Side-chain changes in an antibody Fv against a DUF2188 protein

The target is a DUF2188 domain-containing protein from Chitinophagaceae.

Target sequence: MRSAGRPPVSPVQLKNGFYIEVCDKGTKKGMKIWNATEKAMQDAARLYEGYKTVLILGEYKEGSFAKETGSRR

Starting heavy (HC) and light (LC) chains, each numbered sequentially: VH: QVQLVQSGAEVRKPGASTKVSCKASGYTVTNYDDHWVRQAPGQGLEWMGIILSLSGKTTYAQKLQGRVTMTRDTSTSTVYMELSSLRSEDTAVYYCARLVFINTDKPEIRMYWGQGTLVTVSS VL: QSVLTQPSSVSGTPGQRVTISCSGSSSKFGGLIINWYQQLPGTAPKLLIYGNSYRASGVPDRFSGSKSGTSASLAISGLQSEDEADYYCAAQYPSTNPWVFGGGTKLTVL

Modelled complex:
């Protein structure tokens, strides 16, 4: 999903793919960033971690994230 | 491409305030941090503060705390820097800069700078 | 607070490789992320290197950045006369998001 959330009537839906969550340093809530592949997700995490807090969420498929999510700083 | 266009040069007296604007045009994503940086004549770059992209939180350089306010008006794509209680040592070129986090085809960071605004503080 | 130290000037001749150092006095330097900026006379600064070693879009590959323990370096190979400029390193402190610039280095191409 490219667009930032508008306040919708229904919950925001995630498309299948690989996600990181990017937060301003010192904050808890951030923005999920979609990636087409696991490699792209890992590359994005490496690039942004010096500037933002990054949590690797992993693959989103069939309405849920895979169990092997991890946190990353 | 993003372009940042700043308001024009100003002359102020000591004790007054100045408010410099920085208008962004072109395609922008929502994930960007806005910085202000100044440069006194013949001197190096001095970071003044940041508006963080996601929270909107501001953090200012310690020596400027209490005198500087930075704001963002997303409806007009404009960022402002206001500096109060001006002194002669505040004479400088003031730059806005936008750090953009891009994740379309491959992740990258880009930085765009305004043209600078000369603020002269003289009696 | 930590200060980023750069030499005030460096020089080289066309075709040479020059390096500009950026060092910190803090034990936390290893965790900092270093950017490098070029400022041509009379112009706004330009991002050259981000994330310690990534070249910004449009920056020639003869510019490279590196970082080790207590210092970072900007290297310019194949030096050209248009490389004559001021160069600044900058770092973000991780817990409070403040940035600091080094004092700057004037590169002269002889």
């Amino acid at each position: 999903m490219r667009s930032a959330g508008r306040p919708p009537v229904s919950p925001v839906q995630l498309k299948n793919g690989f996600y990181i969550e990017v937060c301003d340093k010192g904050t808890k809530k951030g923005m999920k960033i979609w990636n087409a592949t696991e490699k792209a997700m890992q590359d994005a995490a490496r690039l942004y971690e010096g500037y933002k807090t990054v949590l690797i969420l992993g693959e989103y498929k069939e309405g849920s994230f895979a169990k092997e999510t991890g946190s990353r700083r | 491409q993003v372009q940042l266009v700043q308001s024009g040069a100003e002359v102020r007296k000591p004790g007054a305030s100045t408010k410099v604007s920085c208008k962004a045009s072109g395609y922008t994503v929502t994930n960007y941090d806005d910085h202000w940086v100044r440069q006194a004549p013949g001197q190096g770059l001095e970071w003044m503060g940041i508006i963080l992209s996601l929270s909107g939180k501001t953090t200012y350089a310690q020596k400027l705390q209490g005198r500087v306010t930075m704001t963002r008006d997303t409806s007009t794509s404009t960022v402002y820097m206001e500096l109060s209680s001006l002194r002669s040592e505040d004479t400088a070129v003031y730059y806005c800069a936008r750090l953009v986090f891009i994740n379309t085809d491959k992740p990258e960071i880009r930085m765009y700078w305004g043209q600078g605004t000369l603020v002269t503080v003289s009696s | 607070q930590s200060v980023l130290t750069q030499p005030s000037s460096v020089s080289g001749t066309p075709g040479q490789r020059v390096t500009i150092s950026c060092s910190g006095s803090s034990s936390k330097f290893g965790g900092l992320i270093i950017n490098w900026y070029q400022q041509l006379p009379g112009t706004a600064p330009k991002l050259l290197i981000y994330g310690n070693s990534y070249r910004a879009s449009g920056v020639p590959d003869r510019f490279s950045g590196s970082k080790s323990g207590t210092s970072a370096s900007l290297a310019i190979s194949g030096l050209q006369s248009e490389d004559e400029a001021d160069y600044y390193c900058a770092a973000q402190y991780p817990s409070t998001n403040p940035w600091v610039f080094g004092g700057g280095t004037k590169l002269t191409v002889l």

Every structure and binding effect described here is computed, not measured.

The first mutant has histidine in place of HC Asn103, a CDR-H3 residue that touches the target's Ile33 and hydrogen-bonds to Asn35 and the Trp34 backbone (residues without HC or LC are the target's). The change is predicted to be tolerated. Histidine trades the Trp34 bond for bonding and packing with Tyr48, perhaps an even exchange. The starting design remains the template, which only a superior mutant replaces.

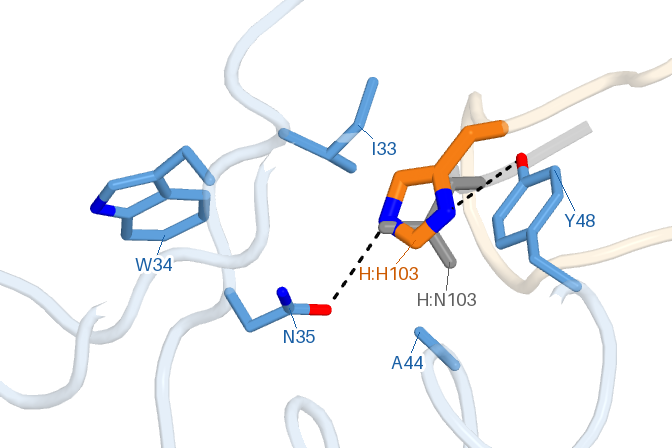
Histidine (orange) in place of HC Asn103 (gray), with target Ile33, Trp34, Asn35 and Tyr48 (blue). Throughout, dashed lines are the polar contacts of just the one model drawn; some don't hold up in repeat predictions, and the text doesn't count them.

Next come threonine in place of HC Ser53, which hydrogen-bonds to Lys52, and asparagine in place of HC Phe101, which lies against Tyr48, Tyr51 and Lys52. Predicted affinity decreases sharply. The complex cannot be modelled reliably, so blaming the lost hydrophobic ring is conjecture.

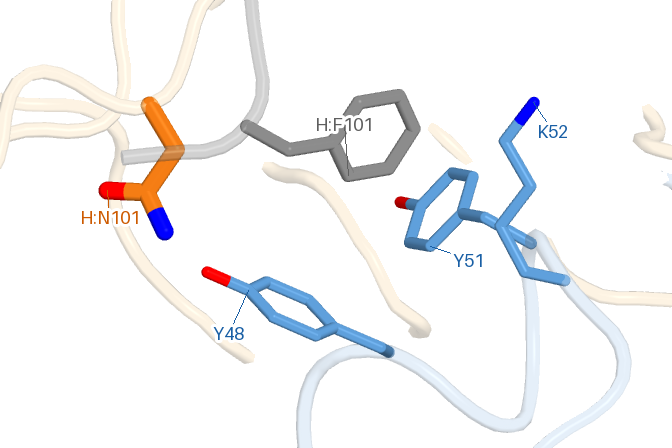
Asparagine in place of HC Phe101, overlaid on the template's pose beside Tyr48, Tyr51 and Lys52.

Aspartate in place of HC Ser55, which bonds to Asp24 and touches Thr27, accompanies isoleucine in place of LC Tyr50, a framework residue against Leu47. The mutant is predicted to bind more weakly. Isoleucine meets Tyr51 instead, while aspartate loses serine's bonds and sits near Asp24, suggesting charge repulsion.

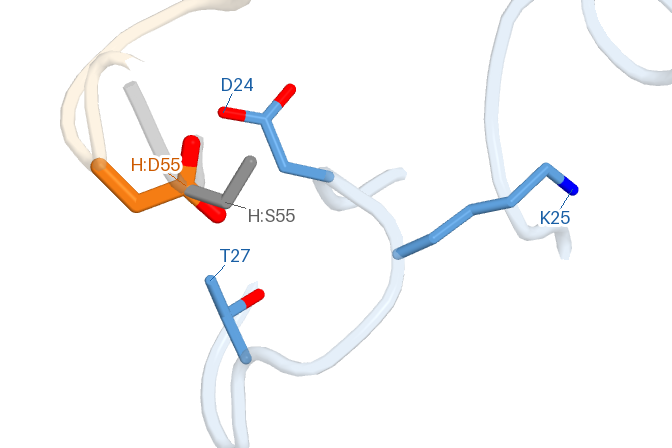
Aspartate in place of HC Ser55 near Asp24 and Thr27, with the template overlaid on the new pose.

Arginine in place of HC Leu52, a CDR-H2 contact of Asp24, leaves predicted affinity about level. Arginine still touches Asp24, but nearby Lys52 may offset any attraction.

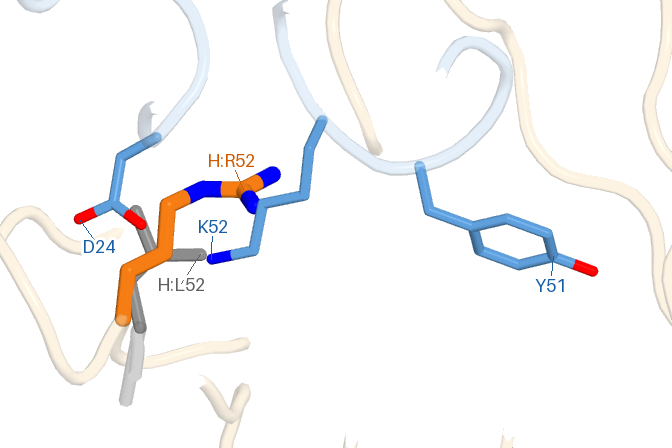
Arginine in place of HC Leu52, with Asp24 and Lys52.

Leucine in place of HC Phe101, the ring against Tyr48, Tyr51 and Lys52, is paired with aspartate in place of LC Tyr50, beside Leu47. The pair is predicted to be tolerated. Several Tyr51 contacts lapse, but leucine keeps Tyr48 and Lys52, and HC Pro107 and HC Ile109 reach Tyr48, possibly compensating.

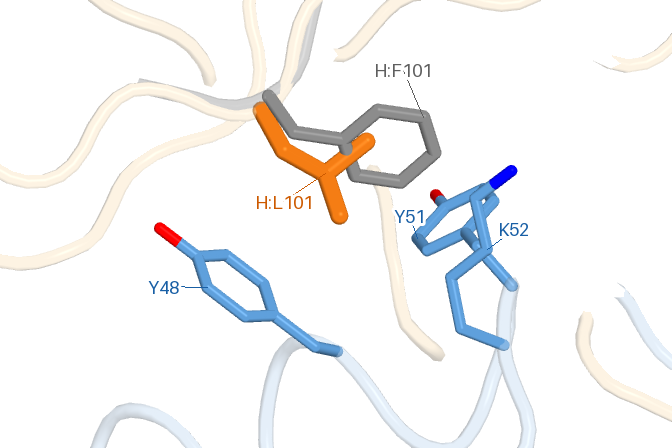
Leucine in place of HC Phe101, with Tyr48, Tyr51 and Lys52.

Another mutant has asparagine in place of HC Ser53, the partner of Lys52, and aspartate in place of LC Gly51, whose backbone bonds to Tyr51. It is comparable by the score. Both bonds disappear, along with other contacts to Tyr51 and Asp24, so the contacts do not explain the tolerance.

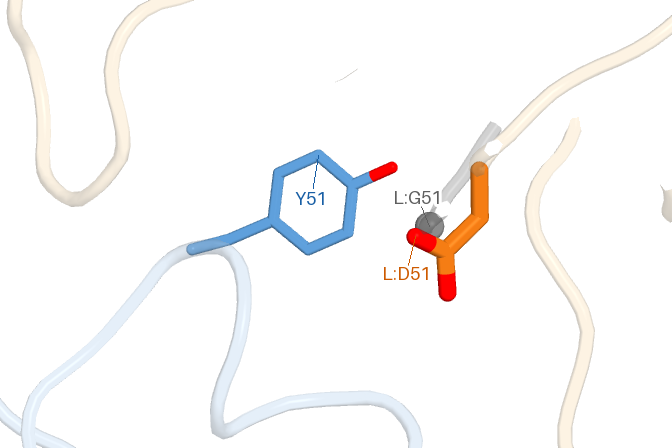
Aspartate in place of LC Gly51, beside Tyr51.

Valine in place of HC Ile102, which hydrogen-bonds to Tyr48 through its backbone, is predicted to be neutral. The bond persists, presumably because it needs no particular side chain.

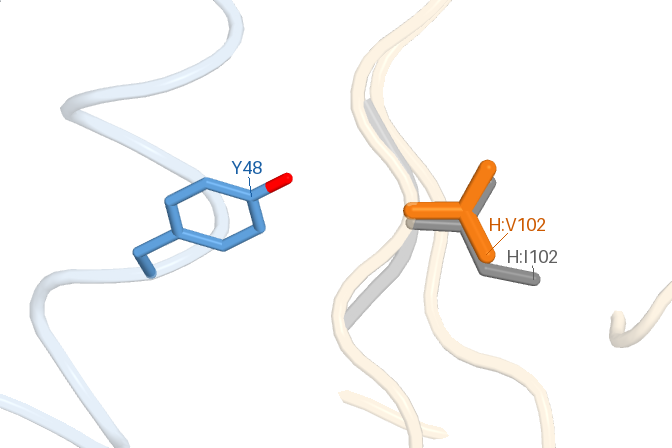
Valine in place of HC Ile102, beside Tyr48.

Tryptophan in place of HC Thr104 alters a CDR-H3 position without lasting target contact. Predicted affinity hardly moves, probably because the large ring finds no steady partner either.

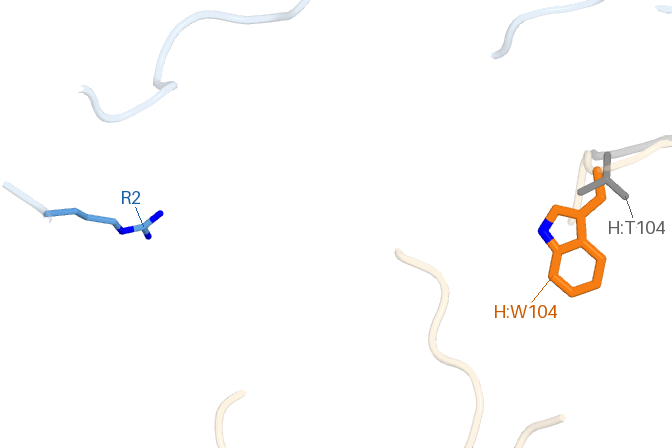
Tryptophan in place of HC Thr104, with Arg2.

Asparagine in place of HC Ser55, which engages Asp24 and Thr27, comes with valine in place of LC Gln92, which grazes Gly50 and Tyr51. The changes are predicted to be tolerated. Asparagine keeps only the backbone bond to Asp24, and valine rests against Tyr51. An uncharged residue preserving that bond may suffice beside Asp24.

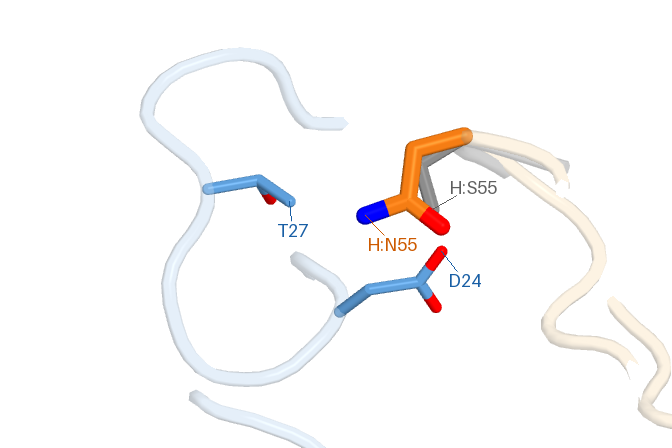
Asparagine in place of HC Ser55, with Asp24 and Thr27.

Phenylalanine in place of HC Leu99, a CDR-H3 contact of Tyr51, is predicted to strengthen binding. The ring retains that contact and may fit the tyrosine better, although HC Asn103 loses its bond to Asn35. This mutant becomes the template.

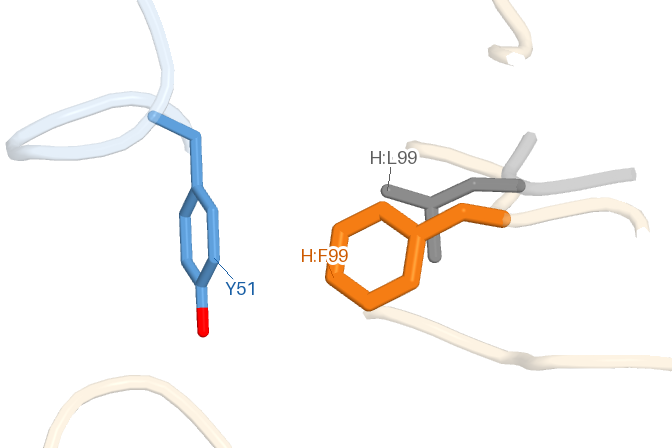
Phenylalanine in place of HC Leu99, beside Tyr51.

Glutamate in place of HC Phe99, against Tyr51, is combined with valine in place of LC Ile33, against Gly50 and Tyr51. The mutant is far inferior by the score. Valine keeps both contacts, whereas glutamate scarcely reaches Tyr51 and HC Leu54 loses contacts along Val22 to Asp24. Putting a charge at a hydrophobic contact is the likelier cause, though it is not isolated.

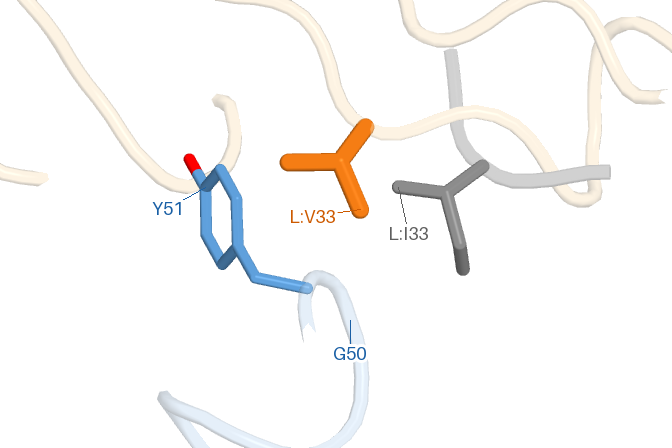
Valine in place of LC Ile33, with Gly50 and Tyr51.

Glycine in place of HC Leu52, which touches Asp24, comes with threonine in place of LC Pro94, which has no stable contact. Predicted affinity increases, and both changes enter the template. Neither new residue makes much contact, but HC Asn31 and the HC Tyr32 backbone now bond to Lys52, and HC Lys57 meets Thr27. Removing bulk may let neighbouring loops settle, though either change could be responsible.

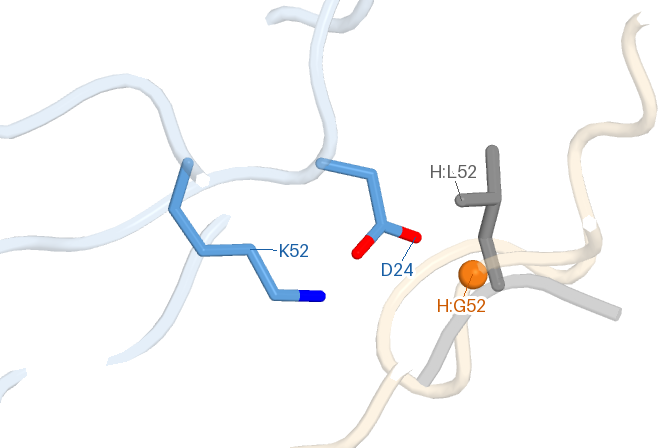
Glycine in place of HC Leu52, with Asp24 and Lys52.

Histidine in place of HC Asn103, which now contacts Ile33, Trp34, Asn35 and Tyr48, is joined by leucine in place of HC Pro107, which touches Asp43 and Ala44. The mutant is predicted to bind more tightly and becomes the template. Histidine bonds to Asn35 and Tyr48 and lies against Ile33 and Tyr48, while leucine covers Leu47 and Tyr48. Histidine alone is neutral in the starting design, so the gain may reflect leucine or their joint enclosure of Tyr48.

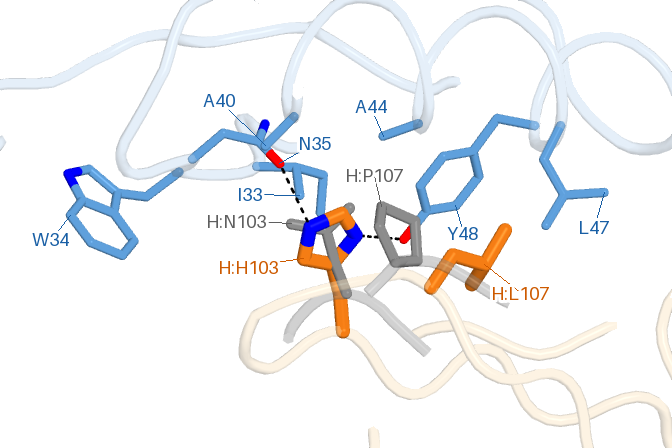
Histidine and leucine in place of HC Asn103 and HC Pro107, with Ile33, Asn35, Leu47 and Tyr48.

Leucine in place of HC Tyr32, a CDR-H1 residue that only brushes Lys52, is predicted to be severely damaging. No dependable binding geometry emerges. So marginal a contact cannot explain this, but the tyrosine may support the surrounding loops.

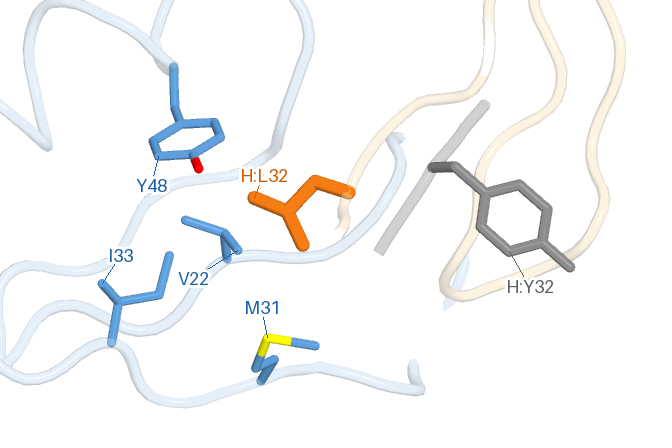
Leucine in place of HC Tyr32, with Val22, Met31, Ile33 and Tyr48.

Glutamine in place of HC Gly52, which hardly reaches Asp24, accompanies asparagine in place of HC His103, the partner of Ile33, Asn35 and Tyr48. Predicted affinity decreases greatly. Glutamine engages Asp24 and Lys25, and neighbouring contacts shift toward Lys29. Asparagine retains only Ile33, and HC Leu107 loses Tyr48. A displaced CDR-H2 and a looser hold on Tyr48 may both contribute.

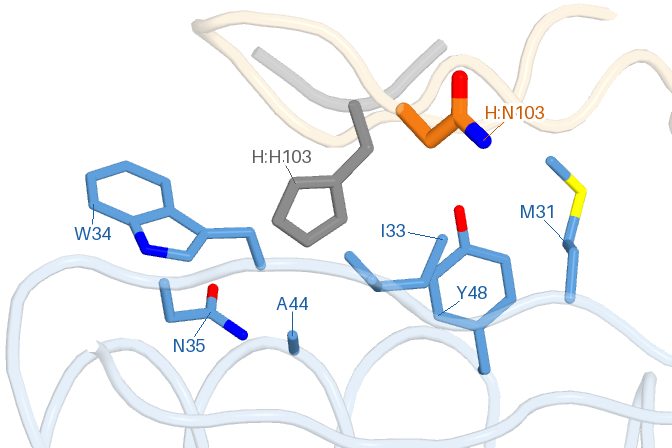
Asparagine in place of HC His103, with Ile33, Asn35 and Tyr48.

Tyrosine in place of LC Asn35, which bonds to and touches Tyr51, is paired with valine in place of LC Tyr54, against Leu47. The pair is predicted to weaken binding markedly. The new tyrosine, perhaps too large for the site, only skims Tyr51, and valine loses Leu47. Either loss could matter.

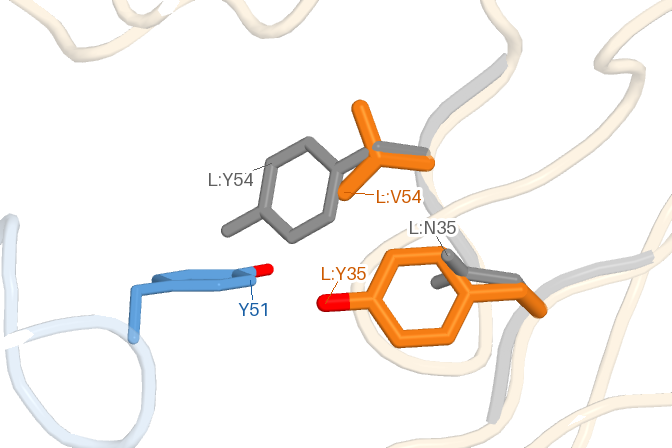
Tyrosine and valine in place of LC Asn35 and LC Tyr54, with Tyr51 and the template overlaid on the new pose.

Asparagine in place of LC Gln92, a CDR-L3 residue now against Lys25, is about equal by the score. A new hydrogen bond to the Gly50 backbone appears to balance the lost packing.

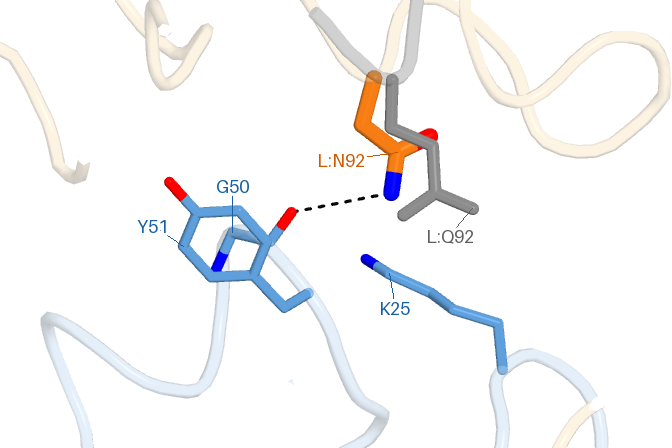
Asparagine in place of LC Gln92, with Lys25, Gly50 and Tyr51.

Isoleucine in place of LC Gly51, the CDR-L2 backbone partner of Tyr51, is predicted to be highly damaging. It keeps that bond and adds packing with Leu47 and Tyr51, yet HC His103 loses Tyr48 and LC Asn35 loses its packing with Tyr51. Since aspartate is tolerated here in an earlier pair, isoleucine's branched bulk may be what shifts the target helix.

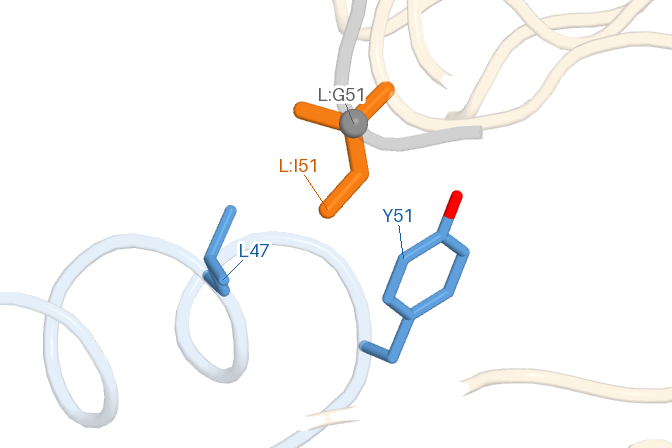
Isoleucine in place of LC Gly51, with Leu47 and Tyr51.

The best design carries HC Gly52, HC Phe99, HC His103, HC Leu107 and LC Thr94. It is far superior to the start by the score, and its interface is modelled with confidence.

Final sequences: VH: QVQLVQSGAEVRKPGASTKVSCKASGYTVTNYDDHWVRQAPGQGLEWMGIIGSLSGKTTYAQKLQGRVTMTRDTSTSTVYMELSSLRSEDTAVYYCARFVFIHTDKLEIRMYWGQGTLVTVSS VL: QSVLTQPSSVSGTPGQRVTISCSGSSSKFGGLIINWYQQLPGTAPKLLIYGNSYRASGVPDRFSGSKSGTSASLAISGLQSEDEADYYCAAQYTSTNPWVFGGGTKLTVL

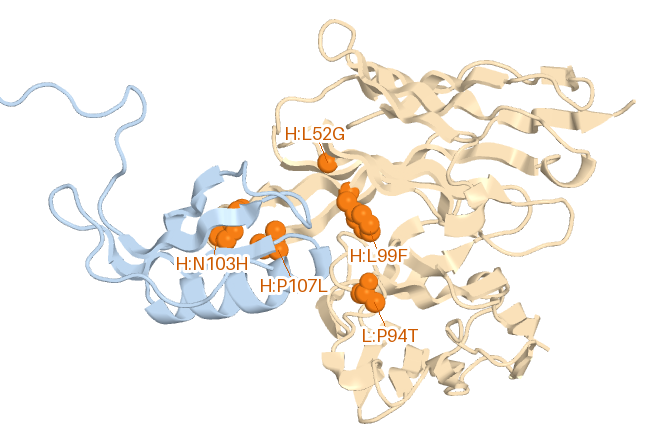
The final complex, with the target pale blue, the binder pale orange and side chains differing from the start as orange spheres.

The predictions favor a binder that surrounds the target's helical Leu47, Tyr48 and Tyr51 with hydrophobic side chains and a few hydrogen bonds. That means phenylalanine at HC 99, the only gain traced to a single change, phenylalanine or leucine at HC 101, and HC His103 together with HC Leu107. They also favor keeping LC Asn35 and LC Gly51 at Tyr51, and LC Tyr54 at Leu47. Around Asp24 and Lys52, the favored design has glycine at HC 52 (tested only alongside LC Thr94), an uncharged hydrogen-bonding residue at HC 55, packing from HC Leu54, and a salt bridge from HC Asp33 to Lys52.

The predictions argue against leucine at HC 32 and isoleucine at LC 51 and, on evidence from paired changes only, against acidic residues at HC 55 or HC 99 and asparagine at HC 101. Extra local contacts appear to be a poor bargain when they cost the hold on Tyr48.